Interviewer: The target is a bacterial DUF3768 domain-containing protein: MSHDTDLIRSLNDDLRKHLIGGGAVMTPGVAALGQSFVERAVKTLAAFDDFHHANDPHQEHDMGVFEIDGHALMFKIDYYDKTLQYHSPDPANPKVTERVITLMLAEEY

The starting antibody Fv, numbered sequentially along each chain, is: VH: QVQLVQSGAEVKKPGASVKVSCKASGYTFDDYFLHWVRQAPGQGLEWMGYIIISFDFTKYNEKFKGKATMTSDTSASTAYMELSSLRSDDTAVYYCARLPHHSKDRDYWGQGTTVTVSS VL: DIVMTQSPSTLSASVGDRVTITCKASQSIRFKLAWYQQKPGKAPKLLISDAGTLHSGVPSRFSGSGSGTEFTLTISSLQPDDFATYFCQQSIKVPFTFGQGTKLEIK

In silico complex, binder last:
Amino acid sequence: MSHDTDLIRSLNDDLRKHLIGGGAVMTPGVAALGQSFVERAVKTLAAFDDFHHANDPHQEHDMGVFEIDGHALMFKIDYYDKTLQYHSPDPANPKVTERVITLMLAEEY
Amino acid sequence: QVQLVQSGAEVKKPGASVKVSCKASGYTFDDYFLHWVRQAPGQGLEWMGYIIISFDFTKYNEKFKGKATMTSDTSASTAYMELSSLRSDDTAVYYCARLPHHSKDRDYWGQGTTVTVSS
Amino acid sequence: DIVMTQSPSTLSASVGDRVTITCKASQSIRFKLAWYQQKPGKAPKLLISDAGTLHSGVPSRFSGSGSGTEFTLTISSLQPDDFATYFCQQSIKVPFTFGQGTKLEIK
Repeated sequence: MSHDTDLIRSLNDDLRKHLIGGGAVMTPGVAALGQSFVERAVKTLAAFDDFHHANDPHQEHDMGVFEIDGHALMFKIDYYDKTLQYHSPDPANPKVTERVITLMLAEEY
Repeated sequence: QVQLVQSGAEVKKPGASVKVSCKASGYTFDDYFLHWVRQAPGQGLEWMGYIIISFDFTKYNEKFKGKATMTSDTSASTAYMELSSLRSDDTAVYYCARLPHHSKDRDYWGQGTTVTVSS
Repeated sequence: DIVMTQSPSTLSASVGDRVTITCKASQSIRFKLAWYQQKPGKAPKLLISDAGTLHSGVPSRFSGSGSGTEFTLTISSLQPDDFATYFCQQSIKVPFTFGQGTKLEIK
């Protein structure tokens, strides 16, 4: 596992667990389920640890799927450049990366 | 070694149904998105939908709602797509595919299943 | 649905040529664009994701660029193995639509 992979995973974990080091967005579908649902979804997102080789083969912790109240939810972390137009030139370097986590219903993906 | 092996070619009459299978091997089946893509003769690729196998959740291209039904059998490591009320314009090659969510992941495709609908 | 329009529909070229294929989206897809290669009778094969990220095992003569609504696939020096049909696909919004394809033929 490379040093860059460890850095990317750490930055992604900080964003997922604590909503720090990047932007956080939820989709209209998640928001529409109400504040109580959203609060549980954010807590579940922070506690998510079901990463394994089949769903996280690069060990970056950049995507996951979970269920609350029969709704399948997904989170995905994208690595943008500072203009938010292109993929980051170096996702391990927060000085050139705008990291964004999106929480969505699976059907919105 | 990841493989997706699909069932063989089918010839059907209008009004019939067909069930195409897609058997996965080489890793845990139920932890991945599985997509279905079709290609009519001489035409481009058309995304039909996906299934999230671990949650048995499906998302369809609206064009195929009511036409296609996607299911899976985790114990057999097999996904299925059933097409109902077949018409001649359902004639196509149907692919199952594991399409990556991460830019470094490899795609895996079945070999395709030709479904021909003729009177 | 996001419409993906490729140009040209058919391209004739010789070994050694530099070729460029364009894909235009009907609305912004940011960088969420993939390029596939398909040879007759075969399943598609992923070449590039996120507009410009070359997948493992894909020759370095392939490159991609673009963001927003306009994207290009470039083959810097065409080889015999590159004569195929190429498709773009967006992955920002369901349905994950493909372009209509560009057939690259030997001249």

Designer: None of these binders has been made or tested, so every structure and binding effect is a prediction.

Interviewer: What does VH H102F do to binding?

Designer: Predicted binding falls sharply. In CDR-H3, VH His102 rests against the target's His58 and Glu60 and hydrogen-bonds to that glutamate. With phenylalanine, the complex cannot be placed reliably. I infer that a purely hydrophobic ring suits this acidic patch poorly. The starting design remains the reference.

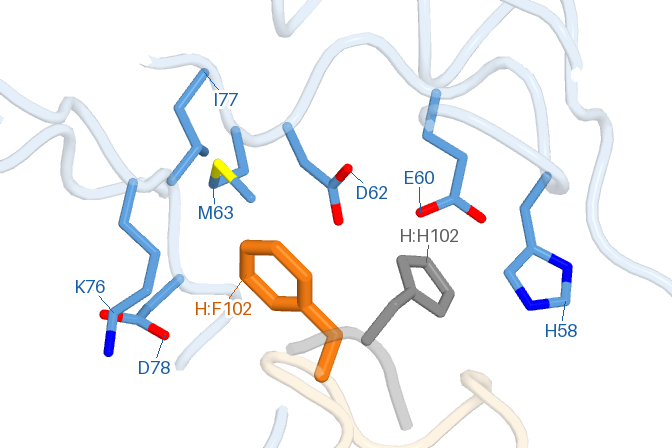
VH H102F, with the old side chain gray, the new one orange, and target residues including His58, Glu60 and Asp62 blue. Each close-up shows one of several predicted models, with close polar atoms joined by dashes; a bond that most other predictions lack is treated as absent in the text.

Interviewer: How would you classify VL F31A: affinity-enhancing, affinity-reducing or neutral?

Designer: Strongly affinity-reducing, by prediction. VL Phe31 in CDR-L1 nestles against the target's Tyr80, Tyr86 and His87. The alanine design has no dependable pose, plausibly because a methyl group cannot fill the space among those rings.

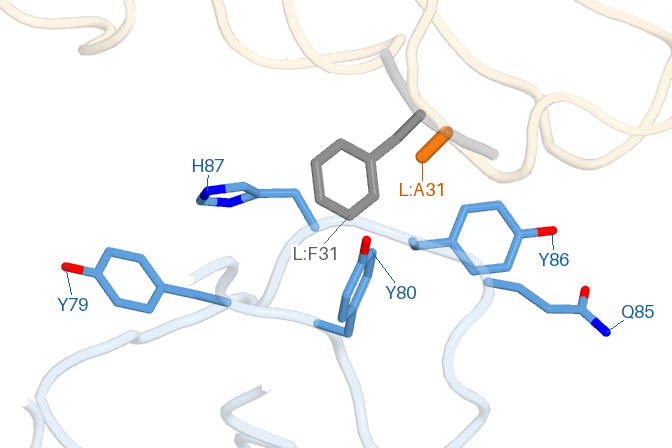
VL F31A beside target Tyr80, Tyr86 and His87.

Interviewer: Your verdict on VH Y50F: tighter, looser or the same?

Designer: About the same as modelled, so the reference stands. This CDR-H2 ring still meets target Tyr109, but without its hydroxyl it loses the hydrogen bond to the target's Ala106 backbone. Elsewhere, VL Val94 gains a backbone hydrogen bond with Tyr109, and VH Lys104 loses its salt bridge to target Glu60. The hydroxyl seems dispensable, or its loss is offset.

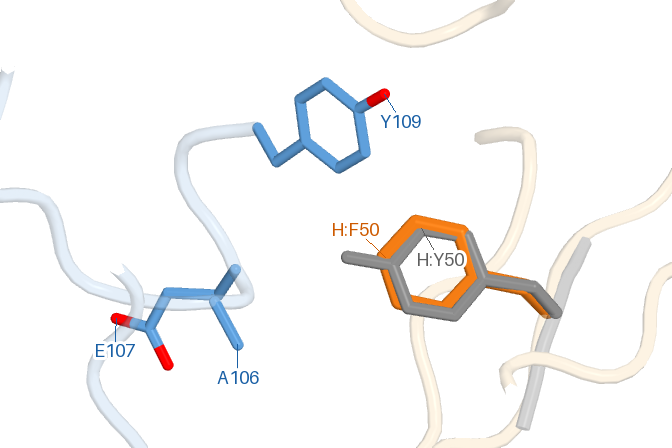
VH Y50F near target Ala106, Glu107 and Tyr109.

Interviewer: Should I expect VH D31Y together with VH F55L to boost binding?

Designer: Yes, a boost is predicted, and this design becomes the reference. In CDR-H1, VH Asp31 lay against target His52, whereas the tyrosine lies against Asn55. In CDR-H2, VH Leu55 keeps the phenylalanine's contacts with target Val65 and Phe66 and trades Glu67 for Ala72, while VH Ile52 also reaches Val65. A compact aliphatic side chain may fit that hydrophobic strand surface better, but neither change can be credited alone.

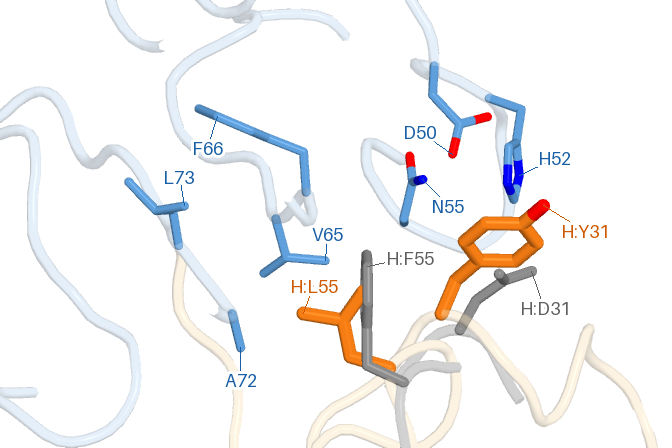
VH D31Y and F55L with target His52, Asn55, Val65, Phe66 and Ala72.

Interviewer: Would VH D105H compromise the hold on the target?

Designer: Yes, the computed hold weakens. VH Asp105 in CDR-H3 sits against target His58 and hydrogen-bonds to it through its own backbone. Histidine touches target Pro57 and His58 but lacks that bond, and VH His102 loses its contact with His58. The larger ring may nudge the loop out of position.

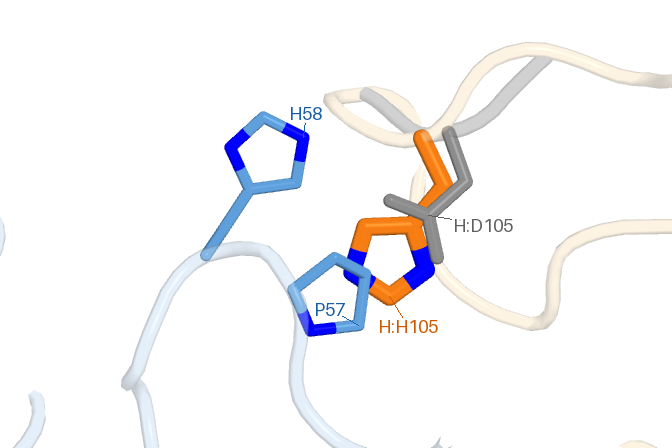
VH D105H next to target Pro57 and His58.

Interviewer: Does combining VH Y31H and VH L55Y sacrifice binding strength?

Designer: Yes, a great deal of predicted strength goes. In the reference, VH Tyr31 meets target Asn55, and VH Leu55 covers target Val65, Phe66 and Ala72. No trustworthy pose emerges for the new design, so contacts cannot explain the loss or divide it between the changes.

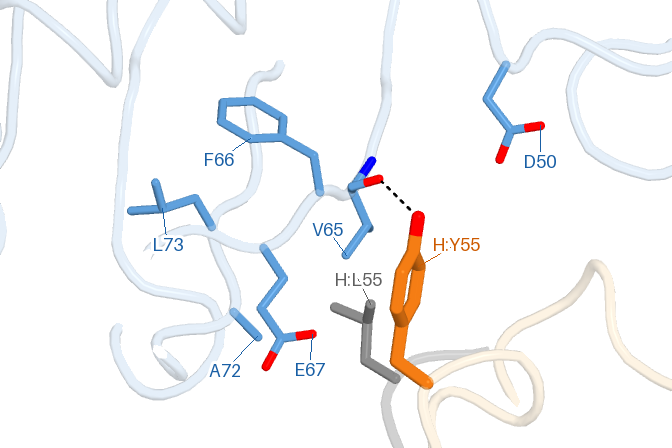
VH L55Y near target Val65, Phe66, Glu67 and Ala72.

Interviewer: Sum up the consequence of VH H102Y.

Designer: Greatly reduced binding is predicted. The tyrosine leaves the histidine's partners, target His58 and Glu60, to lie against Asn55 and Met63 and hydrogen-bond to the Asn55 backbone. VH His101 also gains packing and a hydrogen bond with target Tyr109. Those gains do not account for the drop; perhaps a bulky, neutral ring leaves the nearby acidic groups without a good partner.

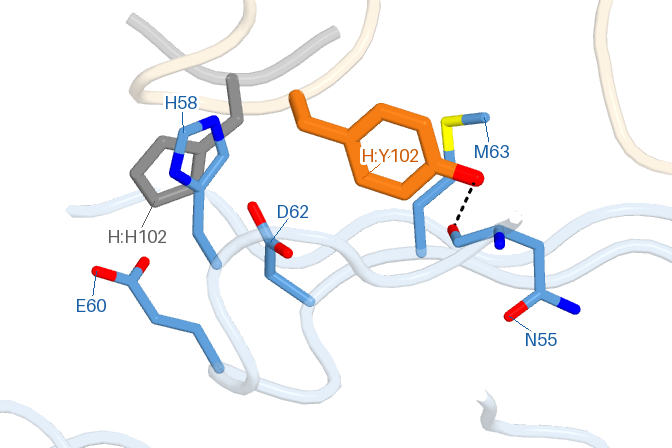
VH H102Y among target Asn55, His58, Glu60, Asp62 and Met63.

Interviewer: Is VH T28L enhancing, reducing or neutral for affinity?

Designer: Neutral in the prediction, and it is not carried forward. VH Thr28 in CDR-H1 only grazes target Ala54, and leucine finds no lasting contact. VH Tyr32 picks up a hydrogen bond to target Asn55 without evident benefit. VH position 28 looks too peripheral for added hydrophobic bulk to help.

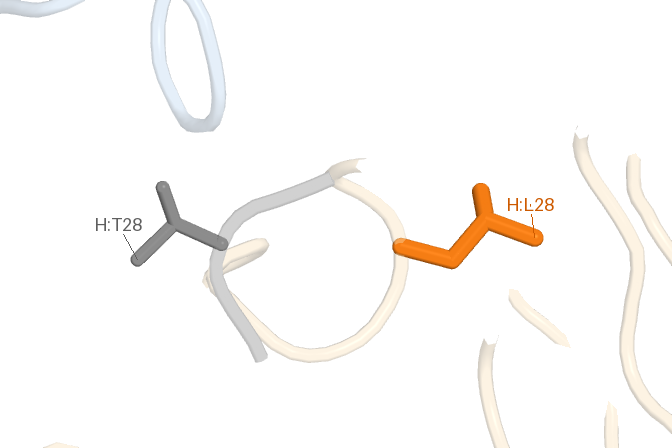
VH T28L, with the old binder laid onto the new pose and no target residue close enough to draw.

Interviewer: Tighter, looser or the same with VH D105N?

Designer: Looser, as computed. Asparagine is nearly the size of aspartate, yet it only brushes target Pro57 and His58, losing both the packing and the backbone hydrogen bond to His58. That suggests the negative charge helps seat this stretch of CDR-H3.

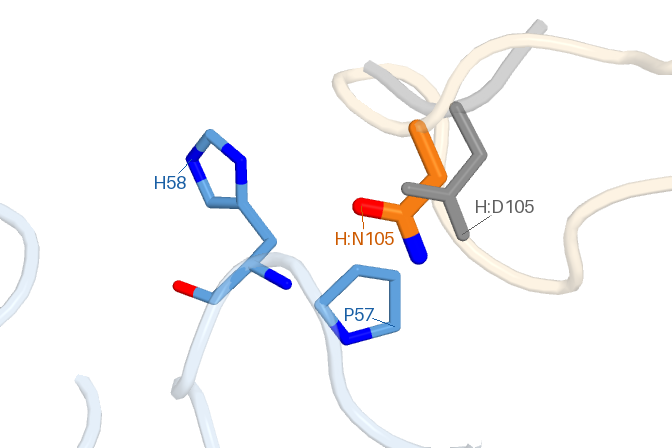
VH D105N beside target Pro57 and His58.

Interviewer: Should I expect a boost from VH Y32N plus VL F31L?

Designer: No, expect a decline. In CDR-H1, VH residue 32 shifts from target Asn55 to Met63. VL Leu31 retains target Tyr80 but loses Tyr86 and His87. Elsewhere, VH Phe33 reaches target Val65 and VL Thr53 hydrogen-bonds to His87, but VH Phe57 leaves target Glu107, and the backbones of VH Lys104 and Asp105 release target His58. Poorer coverage of the aromatic patch would agree with the alanine result, though either change could be responsible.

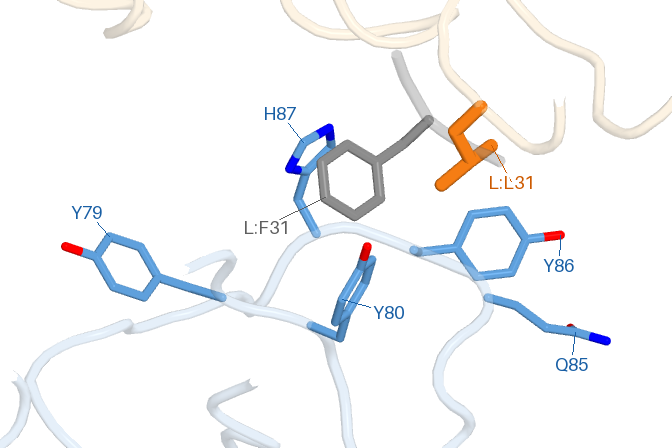
VL F31L with target Tyr80, Tyr86 and His87.

Interviewer: Is VH D105Y likely to compromise the hold?

Designer: Yes, a weaker hold is predicted. Like histidine here, tyrosine leans on target Pro57 and His58 without the backbone hydrogen bond to His58. VH His102 also loses its hydrogen bond to target Glu60. Histidine, asparagine and tyrosine all forfeit the same backbone bond, so aspartate probably supports the loop shape that allows it.

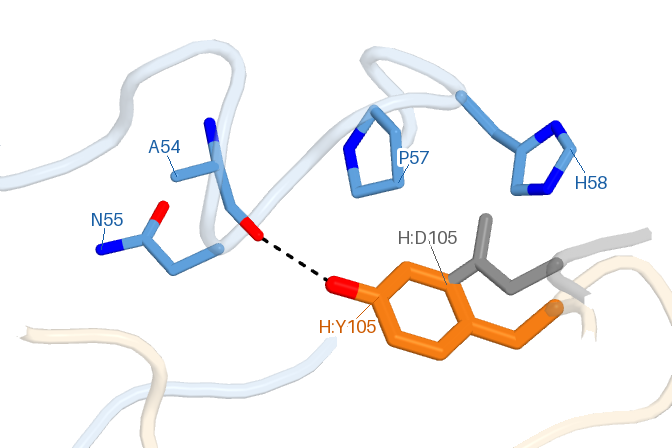
VH D105Y near target Ala54, Asn55, Pro57 and His58.

Interviewer: Does VH H102R cost binding strength?

Designer: No, predicted strength improves, and this is the new reference. Arginine gives up target His58 and Glu60, lies along Asp62 and Met63, hydrogen-bonds to the Asn55 backbone and forms a salt bridge with Asp62. VH His101 gains packing and a hydrogen bond with target Tyr109, and VH Ser103 hydrogen-bonds to target His87. The tyrosine design shares the Asn55, Met63 and Tyr109 contacts yet fares badly, so charge pairing with Asp62 is the likeliest difference.

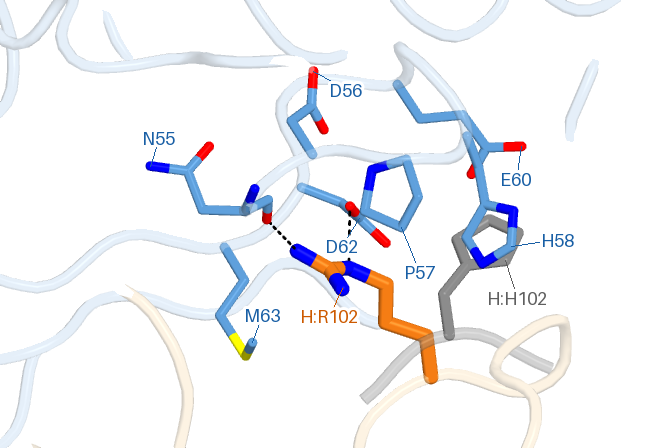
VH H102R among target Asn55, His58, Glu60, Asp62 and Met63.

Interviewer: What follows from VH Y27N with VH Y32R?

Designer: Reduced binding, as modelled. VH Tyr27 in CDR-H1 rests on target His53 and Ala54, while asparagine makes no stable contact. VH Tyr32 touches target Ala54 and Asn55 and hydrogen-bonds to the Ala54 backbone; arginine stays against Asn55 and bonds instead to the backbones of target Asn55 and Met63. VH Tyr31 also loses Asn55. The new polar contacts may not repay the lost aromatic packing, but the changes cannot be judged separately.

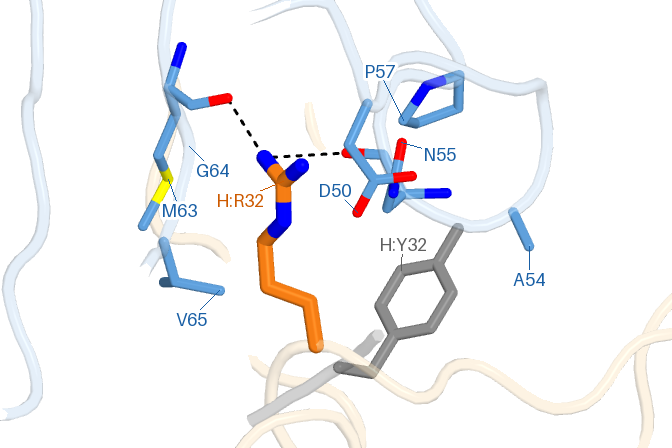
VH Y32R with target Ala54, Asn55 and Met63.

Interviewer: How do you classify VL V94I?

Designer: Affinity-reducing, in the prediction. VL Val94 in CDR-L3 sits against target Tyr109. Isoleucine keeps that contact and adds a backbone-to-backbone hydrogen bond, while VH Tyr27 loses touch with target Ala54. The local contacts do not explain the decline, though the extra bulk may be awkward at the target's chain end.

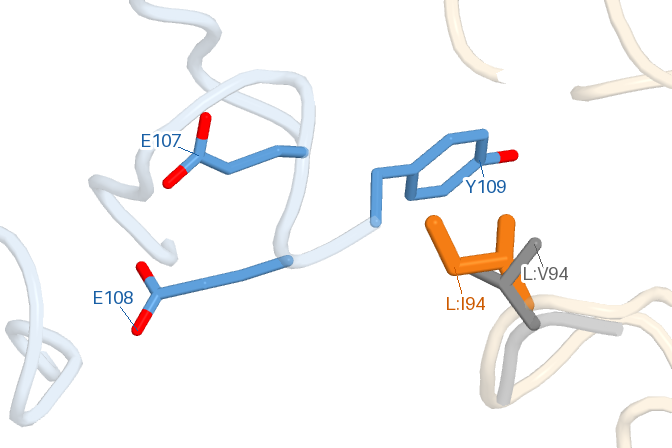
VL V94I beside target Glu107, Glu108 and Tyr109.

Interviewer: And the verdict on VL F96L?

Designer: Much the same computed binding, so the reference keeps phenylalanine. This CDR-L3 ring touches target Tyr109, whereas leucine has no persistent target contact. That packing apparently contributes little.

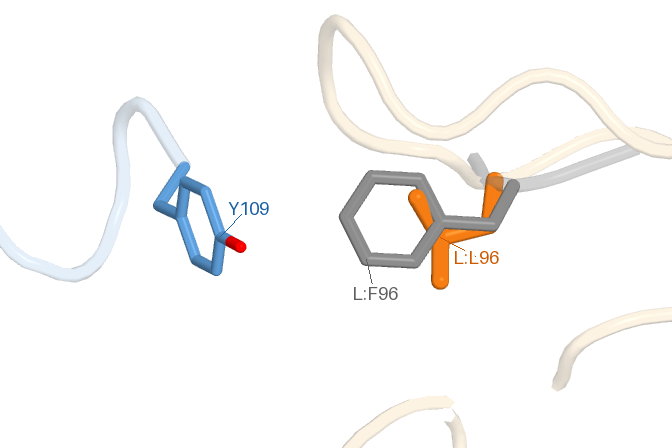
VL F96L next to target Tyr109.

Interviewer: Should I expect VL V94S to boost binding?

Designer: Yes, a boost is expected, and serine joins the reference. Valine's packing on target Tyr109 gives way to hydrogen bonds from both the serine's backbone and its hydroxyl to the Tyr109 backbone. VH Lys59 also gains a hydrogen bond to the target's Glu107 backbone. Isoleucine makes the backbone-to-backbone bond too, so the advantage probably lies in serine's hydroxyl and small size.

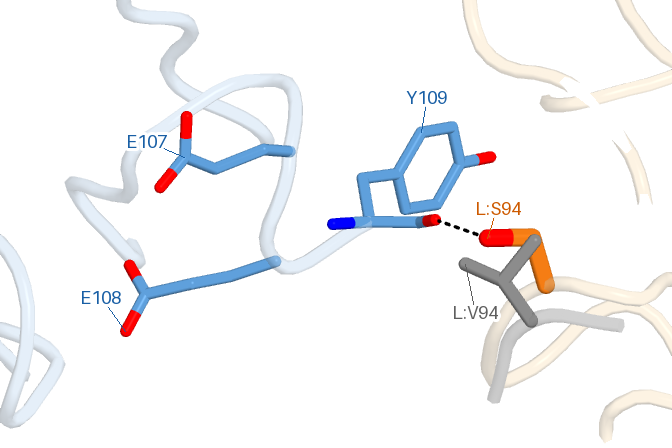
VL V94S beside target Glu107, Glu108 and Tyr109.

Interviewer: Would VH Y32F compromise the hold?

Designer: Unlikely; the predicted hold stays about the same, and the reference keeps tyrosine. VH Tyr32 now hydrogen-bonds to target Asn55 and lies across Asn55, Met63, Gly64 and Val65. Phenylalanine retains only the packing with Asn55 and Met63, which suggests that the ring does most of the work.

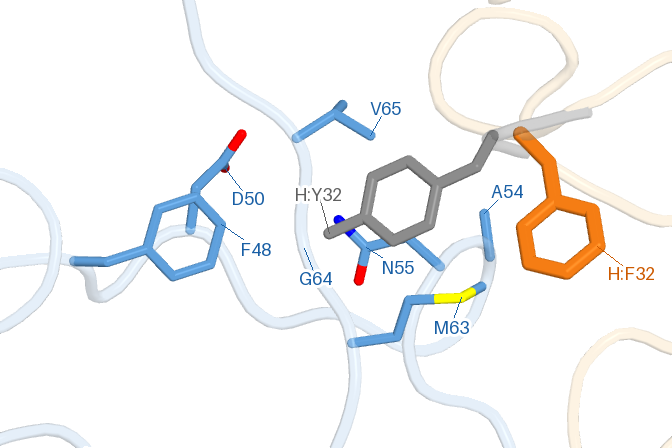
VH Y32F with target Asn55, Met63, Gly64 and Val65.

Interviewer: Does VH L55Y on its own sacrifice strength?

Designer: Yes, modelled strength falls, so leucine stays. Tyrosine keeps target Val65 and Phe66 and adds a hydrogen bond to the Val65 backbone, but swaps Ala72 for Glu67. The original phenylalanine packs the same way, so aromatic rings may miss the fit that leucine finds toward Ala72.

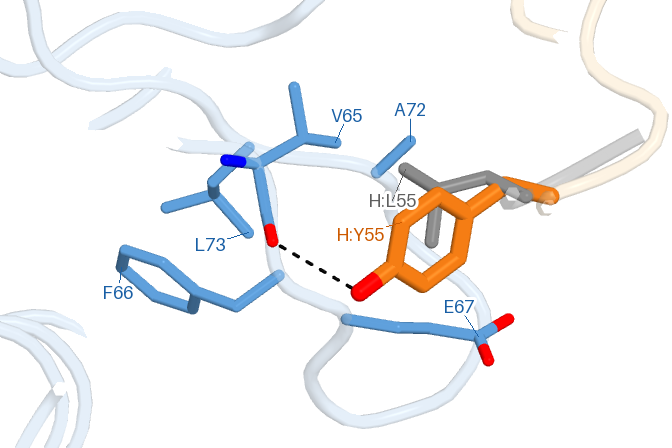
VH L55Y against target Val65, Phe66, Glu67 and Ala72.

Interviewer: Which design is best overall?

Designer: The one carrying VH D31Y, F55L and H102R with VL V94S, which is predicted to bind far better than the start: VH: QVQLVQSGAEVKKPGASVKVSCKASGYTFDYYFLHWVRQAPGQGLEWMGYIIISLDFTKYNEKFKGKATMTSDTSASTAYMELSSLRSDDTAVYYCARLPHRSKDRDYWGQGTTVTVSS VL: DIVMTQSPSTLSASVGDRVTITCKASQSIRFKLAWYQQKPGKAPKLLISDAGTLHSGVPSRFSGSGSGTEFTLTISSLQPDDFATYFCQQSIKSPFTFGQGTKLEIK

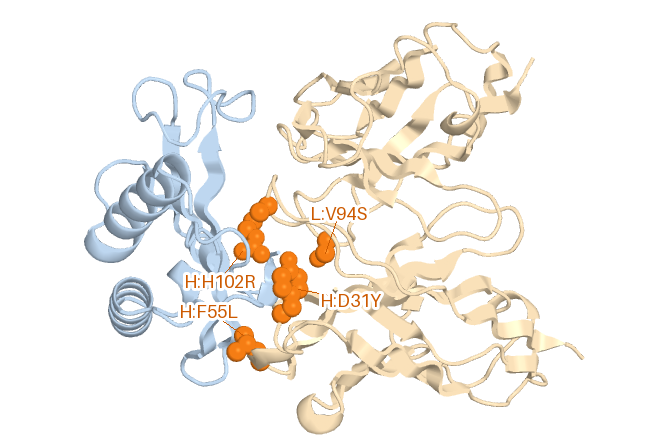
The whole final complex, with the target pale blue, the binder pale orange and the side chains that differ from the start as orange spheres.

Interviewer: What does this target want from a binder?

Designer: In CDR-H3, the predictions favor arginine at VH 102 to pair with target Asp62, and aspartate at VH 105 beside target His58, with VH Lys104 bridging to target Glu60. They favor phenylalanine at VL 31 against the target's Tyr80, Tyr86 and His87, leucine at VH 55 over its Val65, Phe66 and Ala72, and a small hydroxyl side chain at VL 94 for its Tyr109 backbone.

Either tyrosine or phenylalanine serves at VH 32 and VH 50, and VH 28 and VL 96 tolerate leucine. The value of VH Tyr31 is uncertain, since it arrives alongside another change and has no clear contact in the final complex.

The predictions argue against phenylalanine or tyrosine at VH 102, histidine, asparagine or tyrosine at VH 105, shrinking VL 31, tyrosine at VH 55 and isoleucine at VL 94. Several of those add a hydrogen bond and still lose, so matching local charge and shape appears to matter more than adding contacts.